The target is a CdiI immunity protein domain-containing protein from Acidobacteriota.

Target sequence: MTTNIPNAKPEITPANFPALRSFLRGYFHEDVADEYGTPVDAADQFCEDADGDERTAVANEWTLLMNLLQGRPLPEINQALIGKLGGAVRLNEEEIQQVSQIFARCLAVKPRKVANH

Starting minibinder sequence: MDEIVDEYLPRLPERQRREIRRAIRRRLRRLQQQQQQQGQQQQQPGQQQQQEEVVRRLLALLRDLLQQDPEMSMPEIRRIIFRELRRYLA

Co-folded model of the target and the binder:
């Protein structure tokens, strides 16, 4: 018994989220505390490290993932981040919201020159 | 350090070399901060020569890895940079 919805949202797989998977493996890894501190610090540092194309790709895939998981319980969100996409960092609800805000700001800053207030 | 990256990774686009230089500088600074918190000596003779030798080893490793996987992502490169610098400078 299978419900198939035409034009359905993409399945949560590494192939559909390649930039986010790269971010998770490079920033939300087992040594996050040693390299960055908190997961929020790691996401903030990613937005400082990345160029505009990298920032846009990761932030868009994060937004897509959070939209796909809207309303889902926290364990399901972390299963997607860790079990499906290869991260090693479990986030609480506050950290998810803070990371989401970081990527929203990251997406808004695109030029080669950093345009800060 | 800037010319060292150019010496070891001359075939990479300039944009990518700049990102690697930034990644190395940021991780070196973070590791130096960690050494201060552990109470280790911070200003030893030869420390700059040691850092340059470690960076050359790191860049030789990155050159080899990028030859085998030219599509390696920058987040993965940044993680390798930190891991190798920590391994040799800790």
């Amino acid at each position: 018994m299978t419900t198939n919805i035409p034009n359905a949202k993409p399945e949560i797989t590494p192939a559909n989220f390649p930039a986010l998977r790269s971010f998770l493996r490079g920033y939300f890894h087992e040594d996050v505390a040693d390299e960055y501190g908190t997961p929020v610090d790691a996401a903030d540092q990613f937005c400082e490290d990345a160029d505009g194309d990298e920032r846009t790709a990761v932030a868009n895939e994060w937004t897509l993932l959070m939209n796909l998981l809207q309303g889902r319980p926290l364990p399901e969100i972390n299963q997607a981040l860790i079990g499906k996409l290869g991260g090693a960092v479990r986030l609480n609800e506050e950290e998810i919201q803070q990371v989401s805000q970081i990527f929203a700001r990251c997406l808004a800053v695109k030029p080669r020159k950093v345009a800060n207030h | 350090m800037d010319e060292i990256v150019d010496e070891y990774l001359p075939r990479l686009p300039e944009r990518q070399r700049r990102e690697i230089r930034r990644a190395i500088r940021r991780r070196l600074r973070r590791l130096q901060q960690q050494q201060q918190q552990q109470g280790q000596q911070q200003q030893q003779p030869g420390q700059q020569q040691q850092q340059e030798e470690v960076v050359r080893r790191l860049l030789a490793l990155l050159r080899d890895l990028l030859q085998q996987d030219p599509e390696m992502s920058m987040p993965e490169i940044r993680r390798i940079i930190f891991r190798e610098l920590r391994r040799y400078l800790a």

All structures and binding outcomes described here are computed predictions, not measurements.

The first mutant, bearing Ser73→Pro and Arg79→Tyr, is predicted to engage the target more tightly than the starting binder does. In a binder loop, proline rests against target Ser22, to which serine made a hydrogen bond. In binder helix 4, tyrosine keeps arginine's packing on target Gly26 and His29, gives up a hydrogen bond to the target's Arg25 backbone, and both packs against and hydrogen-bonds to target Asp31. A stiffer loop or a better-fitting ring could be responsible, but the mutations arrive together. This mutant becomes the current lead.

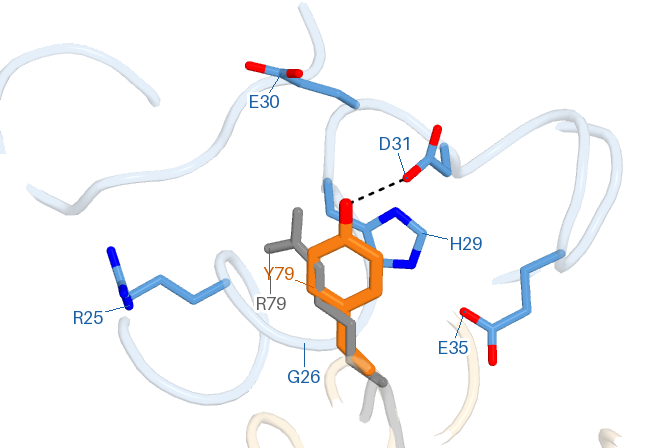
Arg79→Tyr beside target Arg25, Gly26, His29 and Asp31, with the old side chain gray, the new one orange and target residues blue. Throughout, dashed lines are the polar contacts of just the one model drawn; the text goes by what most predictions agree on, which may be fewer bonds.

Relative to the current lead, Glu19→Lys makes the design a better predicted binder. The glutamate, in binder helix 2, only grazes target Asp49. Lysine lies against target Asp51 and forms salt bridges with it and with target Glu54. Reversing the charge probably turns repulsion from this acidic patch into attraction, and the mutation is carried forward.

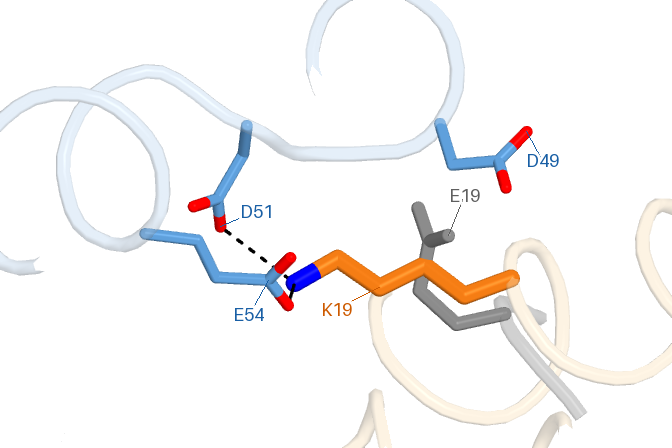
Glu19→Lys with target Asp49, Asp51 and Glu54.

The modelled effect of Glu76→Leu on binding is about neutral. In binder helix 4, glutamate both packs against target Arg25 and pairs with its charge, whereas leucine retains only the packing. The salt bridge seems to add little, as is common when an ion pair competes with water. The current lead keeps Glu76.

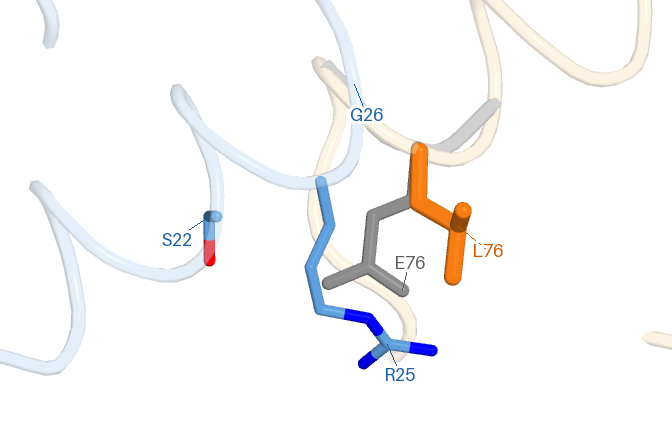
Glu76→Leu with target Ser22, Arg25 and Gly26.

Once Pro73→Asp is made, the predicted interaction is severely undermined. Aspartate still sits against target Ser22, and the losses appear elsewhere: binder Arg27 releases target Glu35 and Tyr36, and binder Glu76 no longer packs against target Arg25. A new negative charge facing a largely acidic site may shift the whole binder, although the local contact does not show why. Proline stays.

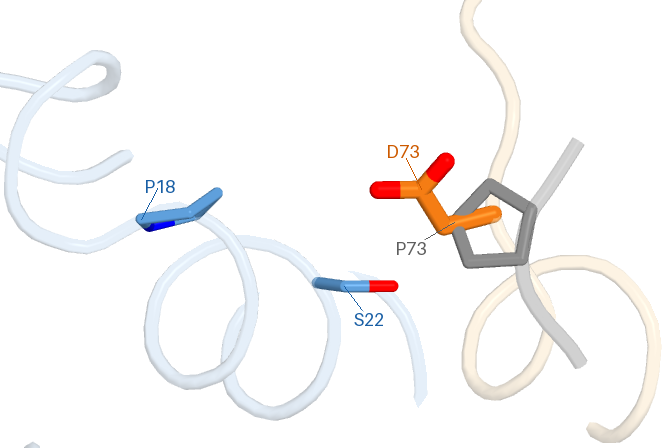
Pro73→Asp with target Pro18 and Ser22.

The binder bearing Tyr79→Leu is expected to engage the target far less tightly than the current lead does. Leucine still covers target Gly26 and His29 but loses both the packing and the hydrogen bond with target Asp31. Binder Phe82 and Arg86 also let go of target Asp34, and binder Arg27 loses its hydrogen bond to target Tyr36. Tyrosine's reach and hydroxyl group apparently help seat helix 4 in a way that a smaller hydrophobic group cannot. The mutant is set aside.

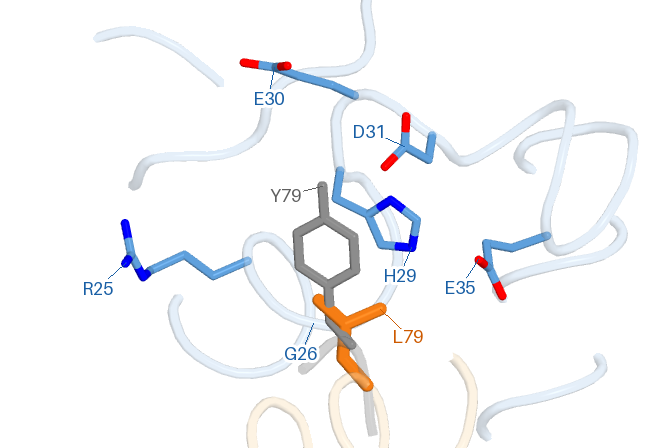
Tyr79→Leu with target Gly26, His29 and Asp31.

Together, Phe82→Tyr and Arg83→Gln yield a binder computed to be roughly equivalent to the current lead. Both lie in helix 4. The ring at binder position 82 stays against target Glu35 while exchanging target Asp34 for Asp31, and position 83 merely brushes target Asp31 with either side chain. Similar aromatic packing may explain the tolerance. Neither mutation is retained.

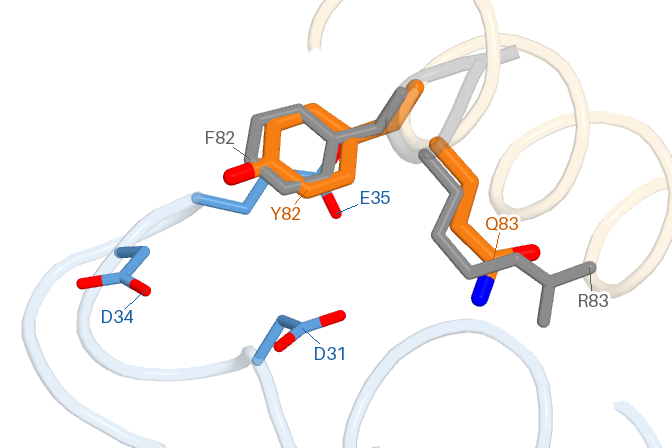
Phe82→Tyr and Arg83→Gln with target Asp31, Asp34 and Glu35.

The effect of Arg26→Lys on predicted binding is essentially neutral. From binder helix 2, either side chain forms a salt bridge with target Asp49, so arginine's guanidinium group appears to offer no advantage over an amine here. The current lead is unchanged.

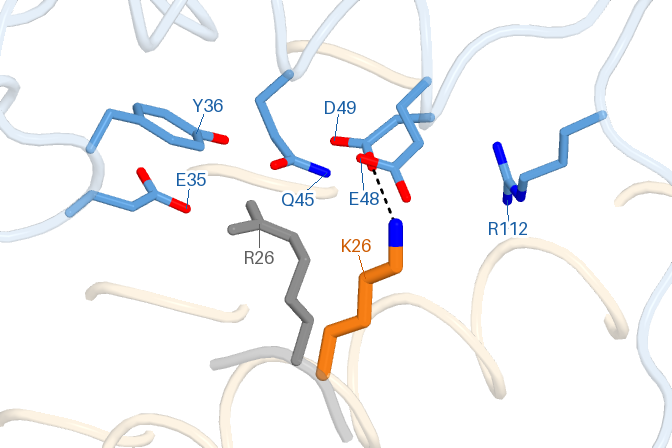
Arg26→Lys with target Gln45, Glu48 and Asp49.

With Arg27→Gly in place, the modelled interaction is greatly weakened. This helix 2 arginine bridges the carboxylates of target Glu35 and Asp49 and hydrogen-bonds to target Tyr36, while glycine makes no lasting contact. Binder Arg78 switches its salt bridge from target Glu54 to Asp49, and binder Pro75 leaves target Phe23. The likely cost is the loss of a central anchor, perhaps compounded by glycine's poor helix propensity. Arg27 is kept.

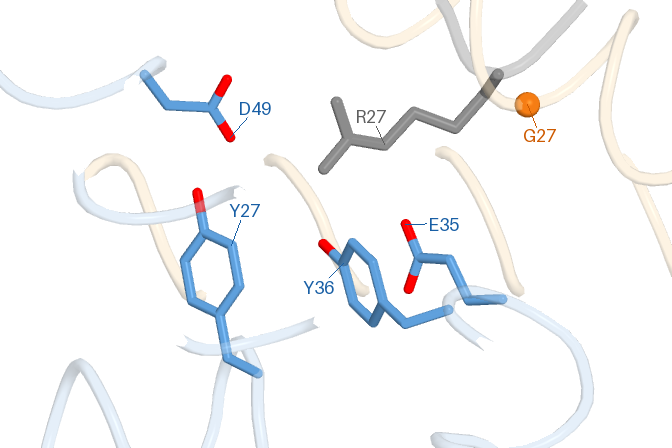
Arg27→Gly with target Tyr27, Glu35, Tyr36 and Asp49.

The mutant carrying Gln34→Leu is predicted to hold the target more tightly than the current lead does. Glutamine, farther along binder helix 2, hydrogen-bonds to the backbone of target Asp34. Leucine instead packs against that residue, and binder Arg30 gains packing against target Glu35. Even an acidic residue offers carbon atoms to lean on, and leucine may cover them at little desolvation cost while supporting the helix. This mutant becomes the current lead.

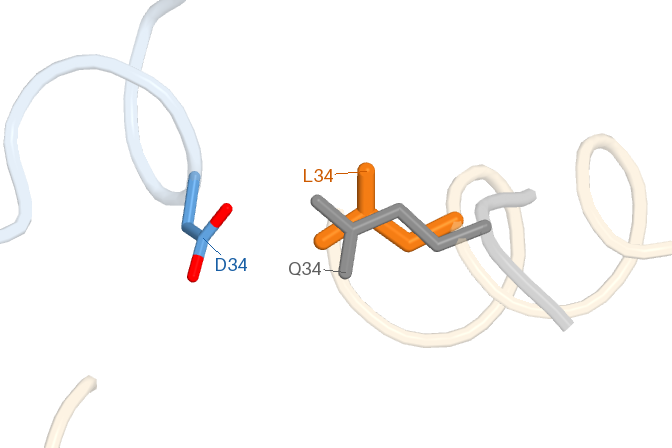
Gln34→Leu with target Asp34.

Compared with the current lead, Pro73→Gln gives an approximately equivalent predicted binder. Glutamine takes over proline's packing against target Ser22, and binder Glu76 now leans on that serine too. The loop therefore seems not to require proline's rigidity, which suggests that aspartate's penalty comes from something particular to it, plausibly its charge. Pro73 remains.

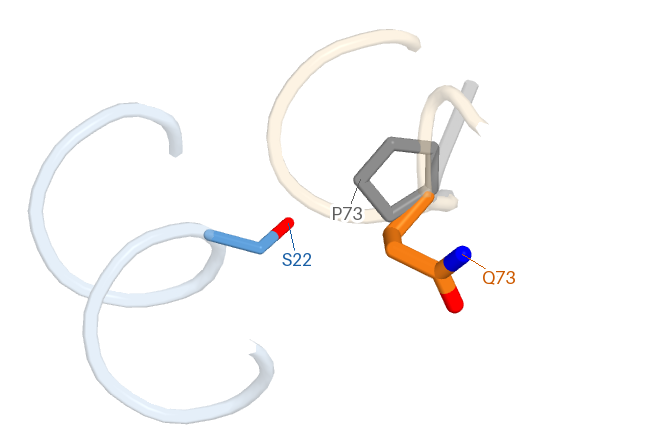
Pro73→Gln with target Ser22.

The computed effect of Arg15→Lys on binding is close to neutral. The arginine, in binder helix 2, forms a salt bridge with target Asp51, whereas lysine finds no stable partner. The bridge may be dispensable because binder Lys19 already engages the same aspartate. The mutation is not adopted.

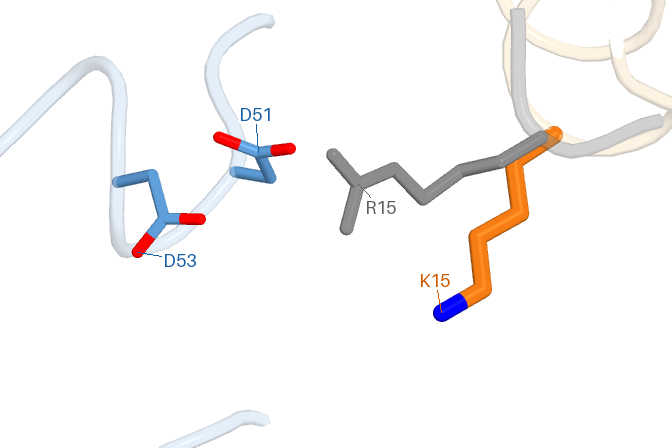
Arg15→Lys with target Asp51 and Asp53.

After Arg22→Lys, the predicted interaction is preserved much as in the current lead. Arginine reaches from binder helix 2 to hydrogen-bond with the backbone of target Glu48 and Asp49, while lysine only skims Glu48. Those bonds appear to bring little net benefit, perhaps because water can replace them. The current lead retains Arg22.

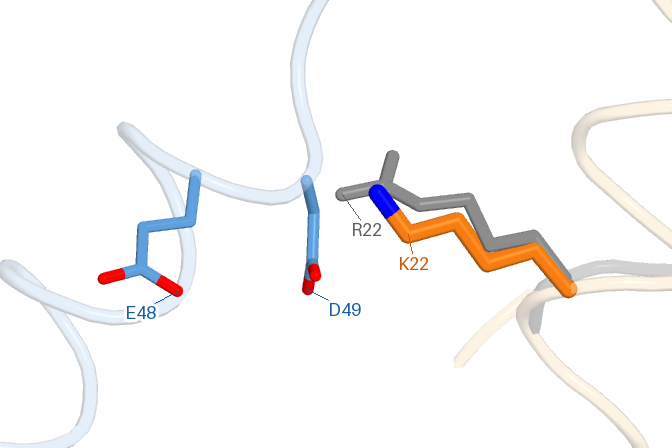
Arg22→Lys with target Glu48 and Asp49.

The binder bearing Arg27→Trp is modelled to engage the target much less tightly than the current lead does. Tryptophan packs against and hydrogen-bonds to target Glu35, but arginine's salt bridges and its bond to target Tyr36 are gone. Binder Arg78 picks up target Glu35 and Asp49, while binder Arg30 loses its hydrogen bond to the target's Ala33 backbone and binder Leu34 leaves target Asp34. Since both glycine and tryptophan fare badly, the position probably depends on arginine's charge and hydrogen-bonding geometry, which bulk cannot replace. The mutant is dropped.

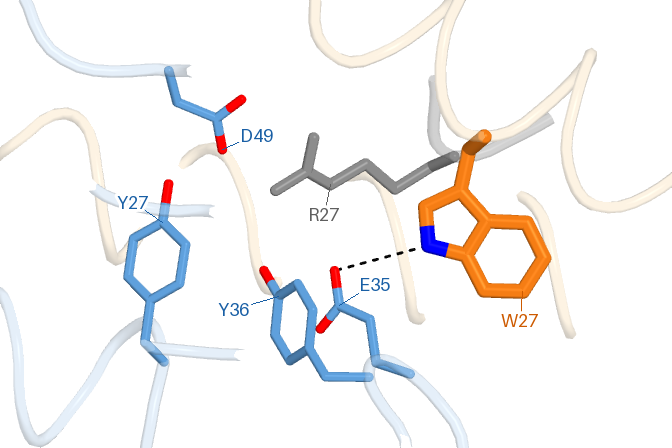
Arg27→Trp with target Tyr27, Glu35, Tyr36 and Asp49.

Relative to the current lead, Leu34→Arg makes the design a poorer predicted binder. Leucine's packing against target Asp34 gives way to a salt bridge, and binder Arg30 loses its hydrogen bond to the backbone of target Ala33. Glutamine and arginine each make a polar contact here, yet both trail leucine, so nonpolar packing seems to suit this spot better than charge pairing. Leu34 stays.

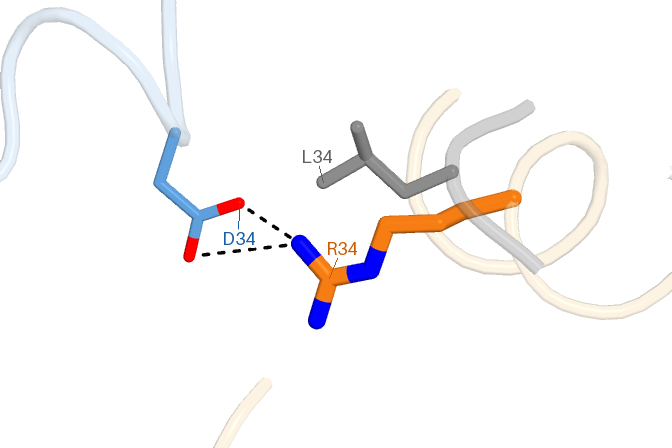
Leu34→Arg with target Asp34.

The joint effect of Arg26→His and Met72→Val on binding is predicted to be about neutral. Histidine keeps arginine's packing against target Gln45 but lacks its salt bridge to target Asp49. Binder position 72, in the loop, has no persistent target contact with either side chain. Unless the mutations offset each other, the charge at binder position 26 seems optional. Neither is carried forward.

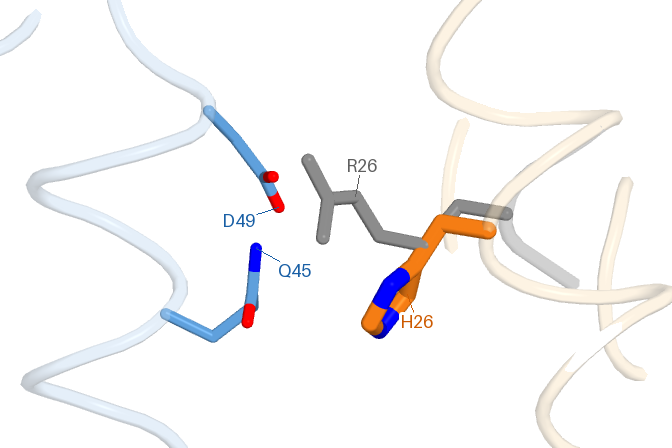
Arg26→His with target Gln45 and Asp49.

Once Pro73→Ser and Tyr79→Arg are made, restoring the starting residues, the computed interaction is undermined. The hydrogen bonds to target Ser22 and the target's Arg25 backbone return, but position 79 loses its hold on target Asp31, and binder Glu76 stops packing against target Arg25. The tolerance of glutamine at 73 and the penalty for leucine at 79 hint that tyrosine matters more, although this mutant does not separate the two. The current lead stands.

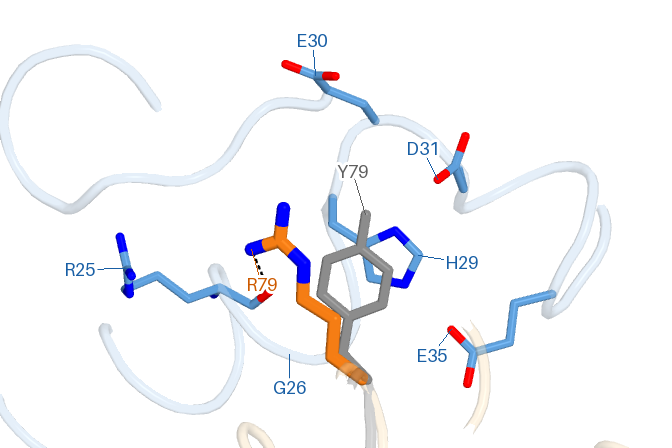
Tyr79→Arg with target Arg25, Gly26, His29 and Asp31.

The best design overall carries Glu19→Lys, Gln34→Leu, Ser73→Pro and Arg79→Tyr. It is predicted to bind far better than the starting design, and its interface is modelled with confidence.

Final sequence: MDEIVDEYLPRLPERQRRKIRRAIRRRLRRLQQLQQQQGQQQQQPGQQQQQEEVVRRLLALLRDLLQQDPEMPMPEIRYIIFRELRRYLA

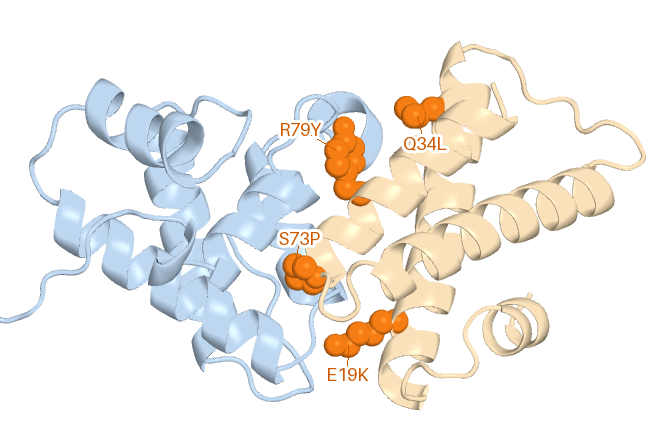
The final complex, with the target pale blue, the binder pale orange and side chains that differ from the start shown as orange spheres.

The predictions favor a binder that meets this acidic surface with well-placed positive charge. On binder helix 2, that means arginine at 27, joining target Glu35, Tyr36 and Asp49, and lysine at 19, facing target Asp51 and Glu54. They also favor uncharged side chains in particular places: leucine at binder position 34 against target Asp34, tyrosine at 79 reaching across target Gly26 and His29 to Asp31, and proline or glutamine at 73 beside target Ser22. Binder Arg30, Pro75, Arg78 and Arg86 also line the modelled interface, although no mutant tests them, while positions 15, 22, 26, 72, 76, 82 and 83 tolerate the substitutions tried.

The binder residues to avoid, by these predictions, are acidic ones at 19 and 73, glycine or tryptophan at 27, leucine at 79, and arginine or glutamine at 34. A salt bridge alone is no assurance of tighter predicted binding: this target appears to reward positive charge most where it sits between neighboring carboxylates and leaves the surrounding contacts intact.